# An antibody Fv against an ArsR family regulator: a walk through the replacements

The target was an ArsR family transcriptional regulator from an unclassified *Acidovorax*; the sequence used may be one domain of it. Proteins of this family are typically bacterial DNA-binding repressors.

Target sequence: MTRAPALRKLLAVEPLYRDEIFEVMGGQRIHVLQAIDELKRSGDLDTPGGPKHFRCRYRLTPKGRARAFGSPA

The binder was an antibody Fv, a heavy variable domain (H:) paired with a light one (L:). Residues are counted straight along each chain as shown, not by an antibody numbering scheme. Residues without a prefix belong to the target.

Starting design: VH: QVHLVQSGSELKKPGASVKVSCKASGYTSTNHGIKWVRQAPGQGLEWMGWIDTGNGKAAYAQGFTGRFVFSLDTSVDTAFLEISSLKTEDTGIYYCATEDDSEYDDDTVLYLGLGVWGRGTLVTVSS VL: QSVLTQPPSASGTPGQSVNISCSGSSSDPNIIMPYWYQQLPGTAPKLLIYRMKRRPSGVPDRFSGSKSDTSASLAISGLRSEDEADYYCATIDIITFDLLFGGGTKLTVL

In silico complex, binder last:
């Protein structure tokens, strides 16, 4: 997915709340949701499960951080 | 709370070297880095790069990949900027900066919200 | 190459509002995650705004930030003489992880 690499690099700068991710990324909301889902499925994104996920910052896993700094641009 | 104390002003001739220090209180508690920013007289802020305080690896902005070296001495919580082969255009104030750890957590690899700044070190290079 | 363009100066009178703009260059017009810094004369920069619109502790709410895809804006309401300073926007280049600073805006308060 084309937006997931950009989101990964962005979260390497610092963790973001869900609404901040939409505001920073811009564009169509569905494409941002797809990027979030892709990073979750690939194990790059560590989000708290359950009812508080909108109140916690999305952050990279150690795997995701390594890929943000080591991947081709 | 993190504080950054920078070394005093330097007056140098072209061709010399200078080593600016940046001592941190609370330095050992984070995986963040020390960021370096230059400001030439009457000019704006210029990003130089950073050094990761957890692993000691430096990343340099374009234009700072030659004569500029970031280093650490973790035994005294101090980061250093060394500039070799000084040129008159190196004259300026050199700031170190980091995040305010009351605003950030230790899971972040790279923080660019620079909430804590040293007072700057004036380096003057004149013939 | 990415360049952030700010007006070189801005002015206002005490009690008024002022906006300082920050635009990406024609080759990279997007402002991804804006930061704002205040630099009072003879002092180090101070962080005013991070992550687009958040304020660090101690920064009053009369300073506010906003973003669009191509630009960022710093709004200062209730202008005071102590707000006279240089203001820099910054953003992240997500390819290089470099912080890109704008050229700065000198705010004068009359």
């Amino acid at each position: 997915m084309t937006r997931a690499p950009a989101l990964r690099k962005l979260l390497a700068v610092e963790p973001l709340y869900r609404d901040e991710i939409f505001e920073v990324m811009g564009g169509q909301r569905i494409h941002v949701l797809q990027a979030i889902d892709e990073l979750k499925r690939s194990g790059d994104l560590d989000t708290p499960g359950g009812p508080k996920h909108f109140r916690c910052r999305y952050r990279l896993t150690p795997k995701g951080r390594a890929r943000a700094f080591g991947s081709p641009a | 709370q993190v504080h950054l104390v920078q070394s005093g002003s330097e007056l140098k001739k072209p061709g010399a070297s200078v080593k600016v220090s940046c001592k941190a209180s609370g330095y050992t508690s984070t995986n963040h880095g020390i960021k370096w920013v230059r400001q030439a007289p009457g000019q704006g802020l210029e990003w130089m790069g950073w050094i990761d305080t957890g692993n000691g690896k430096a990343a340099y902005a374009q234009g700072f990949t030659g004569r500029f070296v970031f280093s650490l001495d973790t035994s005294v919580d101090t980061a250093f900027l060394e500039i070799s082969s000084l040129k008159t255009e190196d004259t300026g104030i050199y700031y170190c900066a980091t995040e305010d750890d009351s605003e950030y957590d230790d899971d972040t690899v790279l923080y660019l919200g620079l909430g804590v700044w040293g007072r700057g070190t004036l380096v003057t290079v004149s013939s | 190459q990415s360049v952030l363009t700010q007006p070189p100066s801005a002015s206002g009178t005490p009690g008024q509002s002022v906006n300082i703009s920050c635009s990406g260059s024609s080759s990279d017009p997007n402002i991804i995650m804006p930061y704002w810094y205040q630099q009072l004369p003879g002092t180090a920069p101070k962080l005013l705004i991070y992550r687009m619109k958040r304020r660090p502790s101690g920064v009053p709410d009369r300073f506010s930030g906003s973003k669009s895809d191509t630009s960022a804006s710093l709004a200062i309401s209730g202008l005071r003489s102590e707000d006279e300073a240089d203001y820099y926007c910054a953003t992240i280049d997500i390819i290089t992880f470099d912080l890109l600073f704008g050229g700065g805006t000198k705010l004068t308060v009359l």

Every structure and every binding outcome below was computed, not measured, and whether any of these designs really binds is unknown.

In the starting model, the light chain lay across two helical stretches of the target and the loop between them. L:Met33 in CDR-L1 packed among Leu10, Val13, Leu16 and Val24, while L:Ile94 and L:Phe97 in CDR-L3 covered nonpolar surface around Ala6, Ala12 and Phe69. Around this greasy center ran a charged rim: L:Arg51 and L:Lys53 in CDR-L2 paired with the acidic residues Glu14, Glu20 and Glu23. On the other side, the long CDR-H3 brought H:Asp105 and H:Asp107 to Arg57 and Arg59.

Each mutant below was built from the best design so far, called the parent sequence, and compared with it.

## 1. L:I31V/L:M52I

Our calculations indicated that L:I31V/L:M52I favored complex formation with the target, and the double mutant became the new parent sequence. L:Ile31, in CDR-L1, had made no lasting contact; Val31 packed against Met25. In CDR-L2, L:Met52 had packed on Glu20, Glu23 and Val24, and the shorter Ile52 kept Glu23 and Val24. Both replacements exchanged one nonpolar side chain for another, which probably suited this partly greasy helix surface. Since they were made together, the gain cannot be assigned to either.

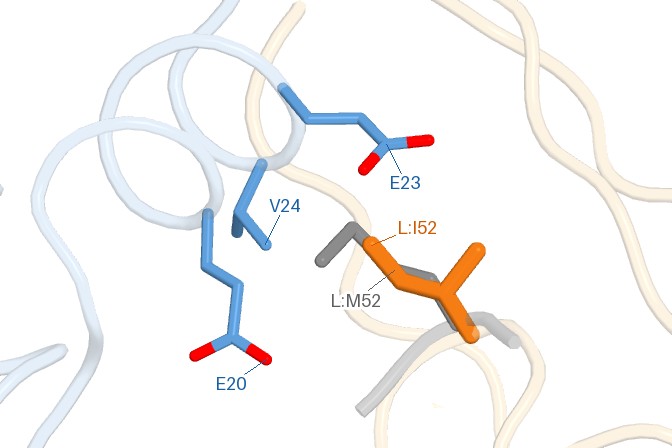
Close-up of L:M52I, with the old side chain in gray, the new one in orange and target residues Glu20, Glu23 and Val24 in blue. Dashes in these pictures mark polar contacts in a single prediction; some don't hold up in repeat predictions, and the text doesn't count them.

## 2. H:T108S/L:Y35S

Against the parent sequence, H:T108S/L:Y35S likely lost on binding, and by a wide margin, so the parent was kept. H:Thr108, in CDR-H3, had made only slight contact with Pro15. L:Tyr35, in CDR-L1, had hydrogen-bonded to Glu14. The model could not place the mutant reliably, so the new serines' contacts are unknown. Serine is polar but much smaller than tyrosine, so it may not have reached Glu14 as well. The pair does not show how much each replacement contributed.

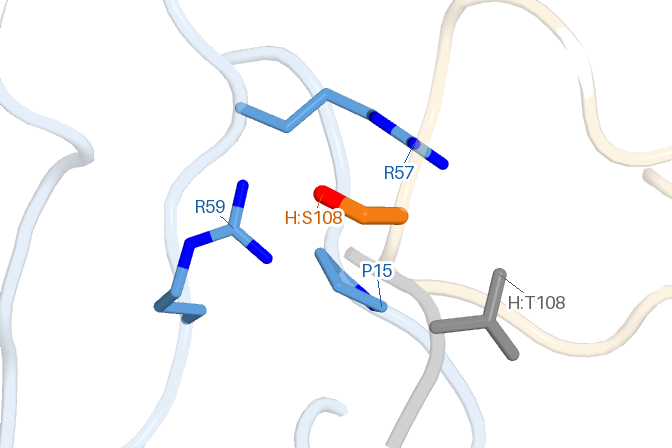
Close-up of H:T108S, with the mutant laid onto the earlier design's pose and target residues Pro15, Arg57 and Arg59 drawn.

## 3. L:R54E

The L:R54E mutant was set against the parent sequence, and its predicted binding to the target was found to be inferior. The replacement was not carried forward. L:Arg54, in CDR-L2, had formed a salt bridge with Glu20 on the target's second helical stretch. No reliable placement was obtained for the mutant, but the change in charge is plain: a positive side chain that attracted Glu20 gave way to a negative one that would repel it. That reversal is the likely reason for the loss.

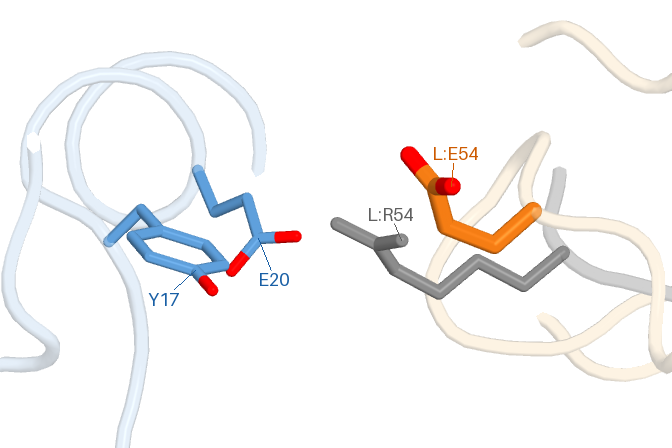
Close-up of L:R54E, with target residues Tyr17 and Glu20 drawn.

## 4. L:F97G

Our calculations indicated that L:F97G disfavored complex formation with the target, and the parent sequence stood. L:Phe97, in CDR-L3, had packed on Lys9, Ala12, Ala68 and Phe69, bridging two helical parts of the target. Glycine has no side chain with which to cover that surface. The mutant's own pose was too uncertain to read, but losing a large aromatic group from a mostly nonpolar patch probably accounts for the result.

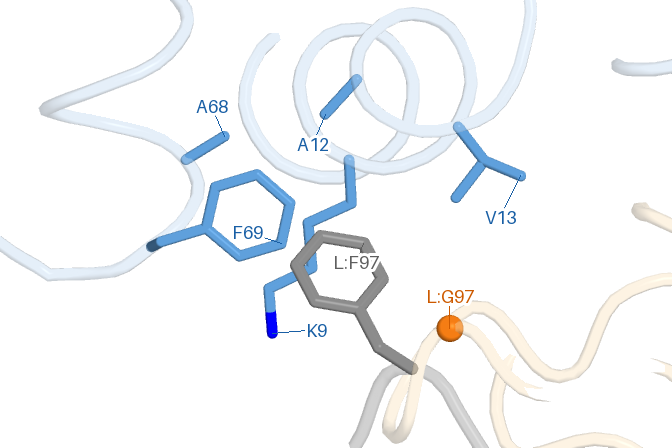
Close-up of L:F97G, with target residues Lys9, Ala12, Val13, Ala68 and Phe69 drawn.

## 5. H:L110I/L:D28V

Against the parent sequence, H:L110I/L:D28V likely lost on binding, and neither replacement was kept. H:Leu110, in CDR-H3, had packed on Phe69, and its backbone had hydrogen-bonded to the backbone of Val13. L:Asp28, in CDR-L1, had formed a salt bridge with Arg3. The mutant's contacts could not be modelled dependably. Valine carries no charge to pair with Arg3, which may have contributed, whereas isoleucine remained nonpolar like leucine. The two effects cannot be separated here.

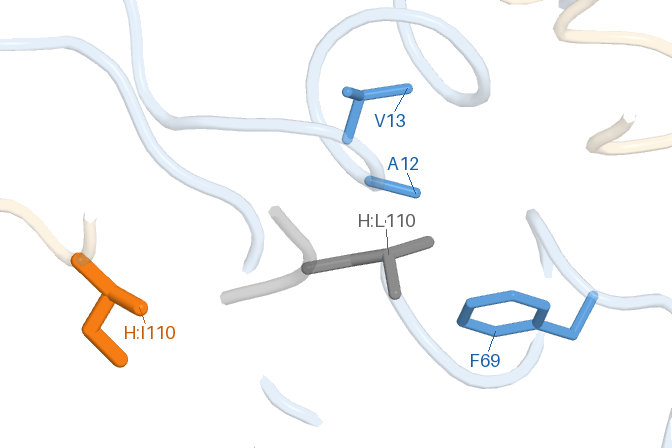
Close-up of H:L110I, with the mutant laid onto the earlier design's pose and target residues Ala12, Val13 and Phe69 drawn.

## 6. H:G113R

The H:G113R mutant was set against the parent sequence, and its predicted binding to the target was found to be superior. It became the new parent sequence. H:Gly113, near the end of CDR-H3, had made no lasting contact, while Arg113 came just within reach of Glu14. Opposite charges make that a favorable neighborhood, a plausible reason for the gain. The contacts did not all point the same way, however: H:Asp105 lost its salt bridge with Arg57, and H:Asp107 lost its packing and salt bridge with Arg59.

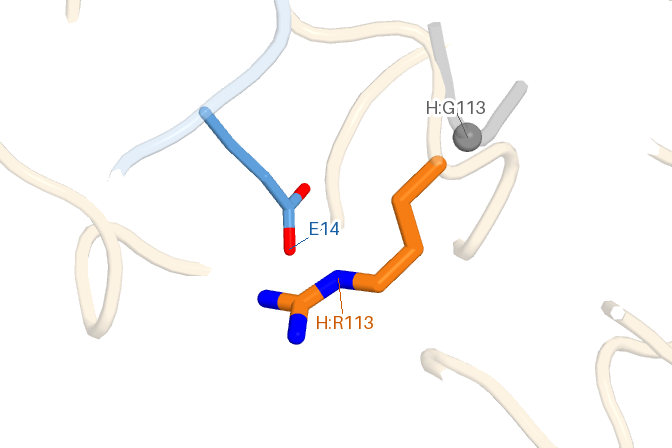
Close-up of H:G113R, with target residue Glu14 drawn.

## 7. H:Y104A

Our calculations indicated that H:Y104A was neutral toward complex formation with the target, so the parent sequence was retained. H:Tyr104, in CDR-H3, had packed on Glu14 and Pro15 in the target's loop. Alanine, with only a small side chain, made no lasting contact. Losing the aromatic ring therefore carried little predicted cost, which suggests that its packing contributed little in this parent.

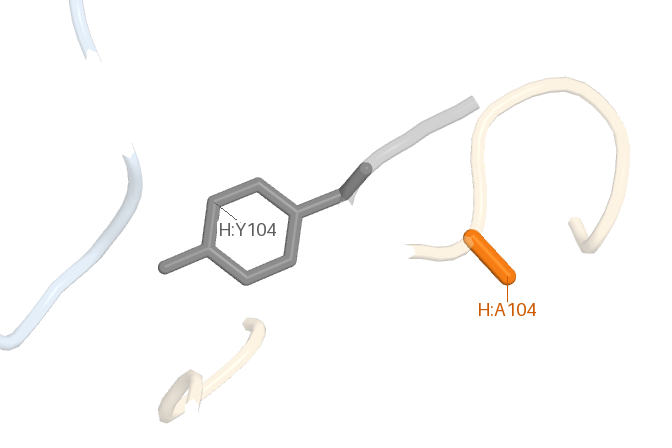
Close-up of H:Y104A, with the old binder laid onto the new pose and no target residue close enough to be drawn.

## 8. L:N30Y/L:F97R

Against the parent sequence, L:N30Y/L:F97R likely lost on binding, and the parent was left unchanged. L:Asn30, in CDR-L1, had only grazed Arg3, Val24, Met25 and Gly26; Tyr30 packed on Arg3, Ala6 and Met25. L:Phe97, in CDR-L3, had packed on Lys9, Ala12, Val13 and Phe69, but Arg97 kept only Phe69. Nearby, L:Ile94 gained packing on Lys9. A charged arginine probably suited this largely nonpolar patch less well than phenylalanine, although the pair does not isolate its effect.

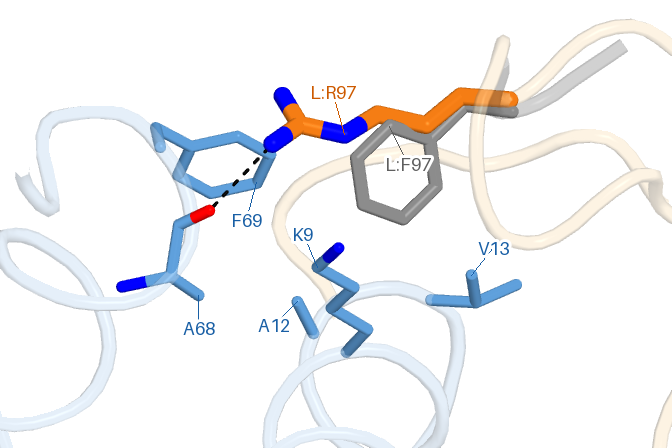
Close-up of L:F97R, with target residues Lys9, Ala12, Val13, Ala68 and Phe69 drawn.

## 9. L:I94P

The L:I94P mutant was set against the parent sequence, and its predicted binding to the target was found to be far inferior. The parent sequence carried on. L:Ile94, in CDR-L3, had packed on Ala6 and Leu10, along the first helical stretch. The model gave no trustworthy position for the proline. Proline is nonpolar too, so polarity alone does not explain so large a loss; its smaller, more rigid side chain may have fitted this surface poorly.

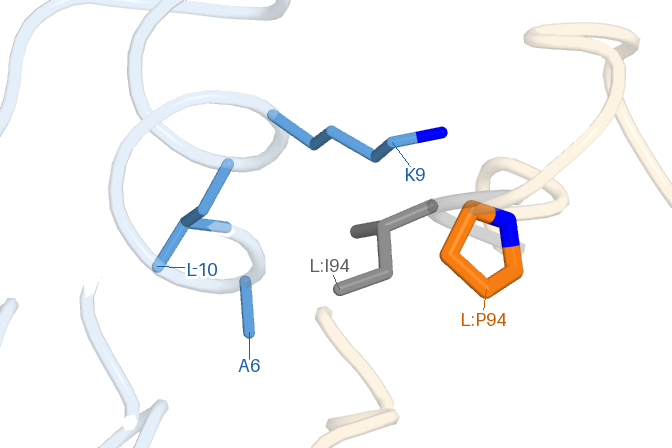
Close-up of L:I94P, with target residues Ala6, Lys9 and Leu10 drawn.

## 10. L:K53R

Our calculations indicated that L:K53R was neutral toward complex formation with the target, and the parent sequence was not replaced. L:Lys53, in CDR-L2, had formed a salt bridge with Glu23, and Arg53 formed one as well. Elsewhere, H:Asp107 gained packing on Arg65. Both side chains are long and positively charged, which probably explains why one could stand in for the other beside an acidic residue.

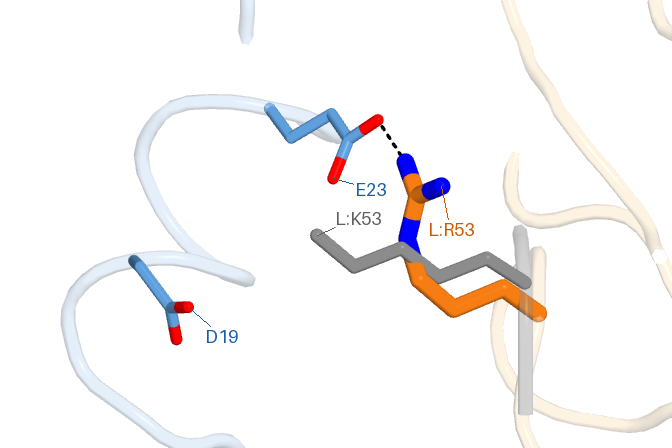
Close-up of L:K53R, with target residues Asp19 and Glu23 drawn.

## 11. H:Y104V

Against the parent sequence, H:Y104V likely tied on binding, and the parent remained in place. The same CDR-H3 tyrosine had packed on Glu14 and Pro15, and valine, like the alanine tried earlier, made no lasting contact. Valine is larger than alanine but still much smaller than tyrosine. Together the two mutants suggest that, in this parent, the interface did not depend on a large side chain at H:104.

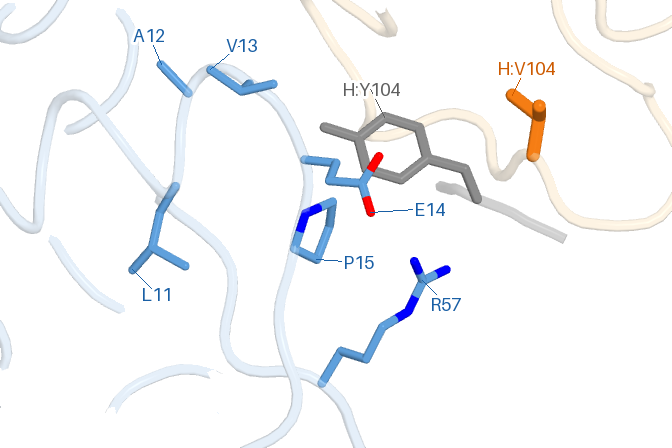
Close-up of H:Y104V, with target residues Leu11, Ala12, Val13, Glu14, Pro15 and Arg57 drawn.

## 12. H:L110Y

The H:L110Y mutant was set against the parent sequence, and its predicted binding to the target was found to be inferior. Leucine was therefore kept. In this parent, H:Leu110 had lain close to Ala12, Val13 and Glu14 with only light contact. Tyr110 packed on Glu14 and Pro15, H:Tyr111 gained packing on Phe69, and L:Arg51 gained packing on Leu16. These contacts do not explain the loss; if anything, they would have suggested the opposite.

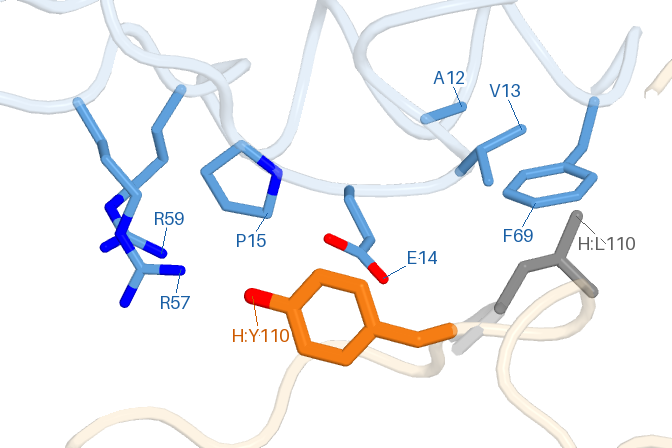
Close-up of H:L110Y, with target residues Ala12, Val13, Glu14, Pro15, Arg57, Arg59 and Phe69 drawn.

## 13. H:Y111R

Our calculations indicated that H:Y111R was neutral toward complex formation with the target, and the replacement was not adopted. H:Tyr111, in CDR-H3, had packed on Glu14, whereas Arg111 only brushed Val13. At the same time, H:Asp107 gained a salt bridge with Arg59. That new charge pair may have offset the lost packing.

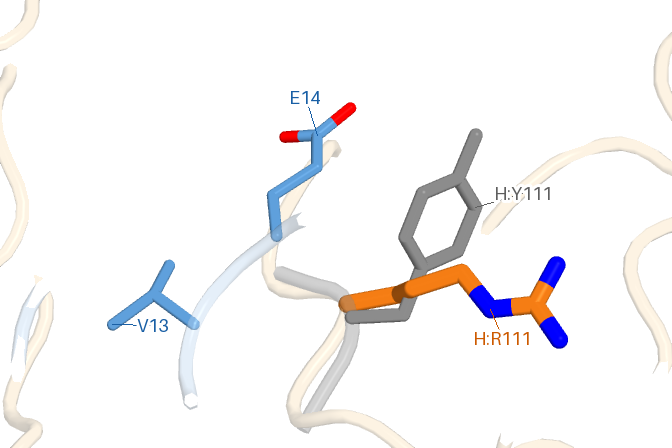
Close-up of H:Y111R, with target residues Val13 and Glu14 drawn.

## 14. L:M33G

Against the parent sequence, L:M33G likely lost on binding, again by a wide margin, and methionine was kept. L:Met33, in CDR-L1, had filled the nonpolar space between Leu10, Val13, Leu16 and Val24. Gly33 made no lasting contact, and the whole binder shifted on the target. L:Ile32 then packed on Leu10 and Val24, and L:Arg54 bridged to Glu23, but L:Arg51 lost packing on Glu20 and L:Ile52 lost Glu23. Removing a large nonpolar side chain from a greasy pocket is the likely reason, and the new contacts apparently did not make up for it.

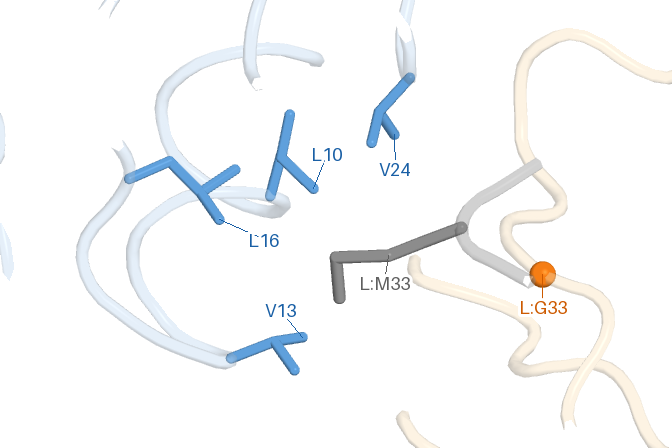
Close-up of L:M33G, with target residues Leu10, Val13, Leu16 and Val24 drawn.

## 15. H:R113L

The H:R113L mutant was set against the parent sequence, and its predicted binding to the target was found to be inferior. The arginine gained earlier stayed. H:Arg113 had been just within reach of Glu14; Leu113 made no lasting contact. Leucine is sizeable but uncharged, so the result fits the idea that positive charge, rather than bulk alone, was useful near Glu14.

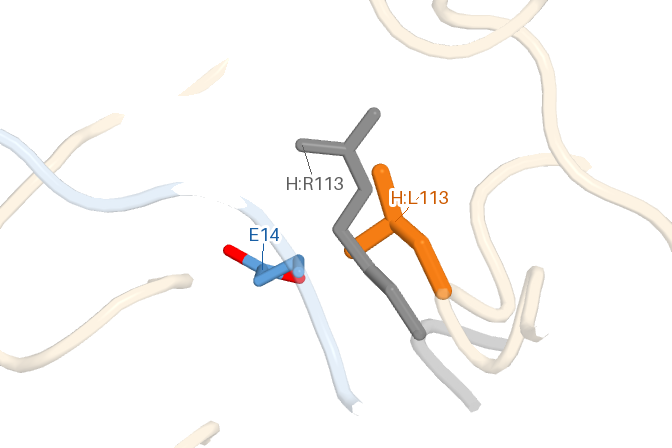
Close-up of H:R113L, with target residue Glu14 drawn.

## 16. L:Y35E

Our calculations indicated that L:Y35E strongly disfavored complex formation with the target, and tyrosine was retained. L:Tyr35, in CDR-L1, had lightly touched Glu14 in this parent. Glu35 made no lasting contact, and L:Arg54 lost its packing on Tyr17. A second negative charge close to Glu14 would be repelled, which probably contributed to the loss.

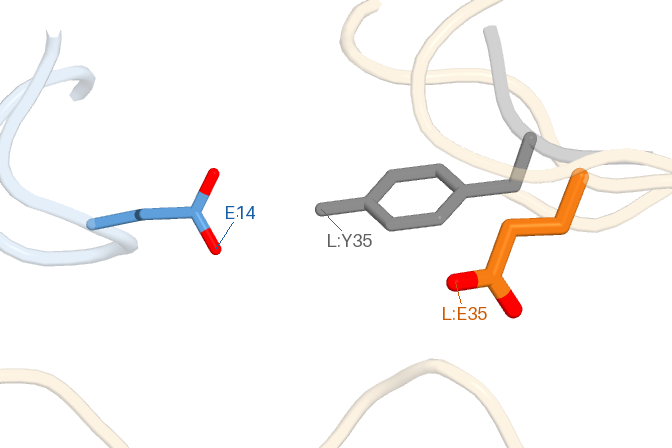
Close-up of L:Y35E, with target residue Glu14 drawn.

## 17. L:D98S

Against the parent sequence, L:D98S likely won on binding, and it was carried forward. Neither L:Asp98, in CDR-L3, nor Ser98 made a lasting contact with the target. The changes appeared elsewhere: H:Asp52 formed a salt bridge with Arg65, H:Asp101 formed one with Arg57, and the side chain of H:Tyr104 hydrogen-bonded to the backbone of Arg57. L:Ile52 lost packing on Val24, and L:Phe97 lost Ala12. The new charge pairs may have helped, but the contacts do not show how a residue away from the target brought them about.

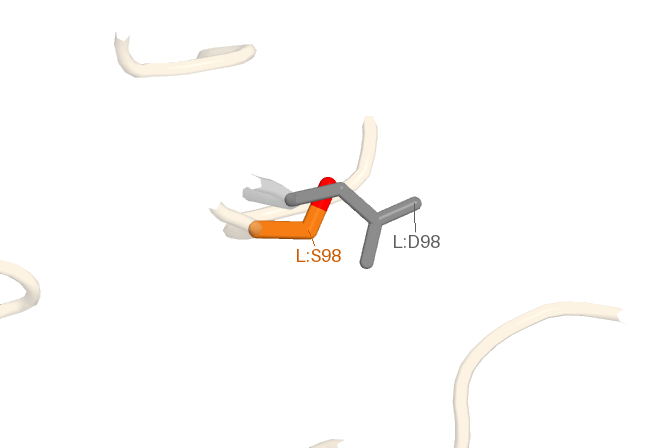
Close-up of L:D98S, with no target residue close enough to be drawn.

## The final design

The best design overall was this last mutant, which combined L:I31V, L:M52I, H:G113R and L:D98S. Its predicted binding was far better than that of the starting design, and its modelled interface was moderately certain.

Final design: VH: QVHLVQSGSELKKPGASVKVSCKASGYTSTNHGIKWVRQAPGQGLEWMGWIDTGNGKAAYAQGFTGRFVFSLDTSVDTAFLEISSLKTEDTGIYYCATEDDSEYDDDTVLYLRLGVWGRGTLVTVSS VL: QSVLTQPPSASGTPGQSVNISCSGSSSDPNVIMPYWYQQLPGTAPKLLIYRIKRRPSGVPDRFSGSKSDTSASLAISGLRSEDEADYYCATIDIITFSLLFGGGTKLTVL

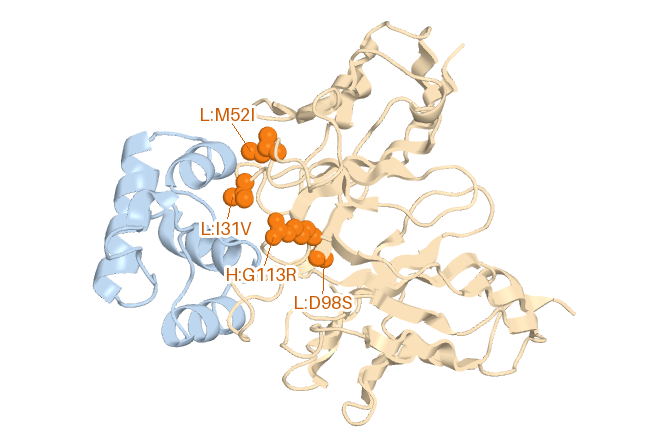
The whole final complex, with the target in pale blue, the binder in pale orange and the side chains that differ from the start as orange spheres.

## What this target wants from a binder

The predictions favor a nonpolar core supplied by the light chain. L:Met33 should stay large and nonpolar, since glycine there was predicted to be very costly. L:Ile94 packs on Ala6, Lys9 and Leu10 in the final model, and proline is best avoided there. L:Phe97 should stay a large aromatic: glycine alone was unfavorable, and arginine was too, though it was tested only alongside another change. At L:31 and L:52, valine and isoleucine are reasonable choices, but only their combined effect is known.

Around that core, the acidic residues Glu14, Glu20 and Glu23 call for positive charge. Arginine at L:54 was preferred to glutamate, and either lysine or arginine served at L:53. At H:113, arginine was predicted to do better than glycine or leucine, and in the final model it forms a salt bridge with Glu14. L:Tyr35 is worth keeping beside Glu14: glutamate there was strongly disfavored, as was serine when paired with H:T108S.

Facing the basic residues Arg57, Arg59 and Arg65, the final model places acidic heavy-chain residues, including H:Asp52, H:Asp101 and H:Asp106. None of these was tested by replacement, so their value is inferred from contacts alone.

CDR-H3 was uneven in its demands. Leucine is the safer choice at H:110, although the contacts do not say why and isoleucine was tried only in a pair. H:Tyr104 and H:Tyr111 tolerated the replacements tried, but those tests came before L:D98S, after which H:Tyr104 gained contacts with Arg57. Finally, L:D98S is a reminder that a residue with no direct contact can still alter the predicted outcome.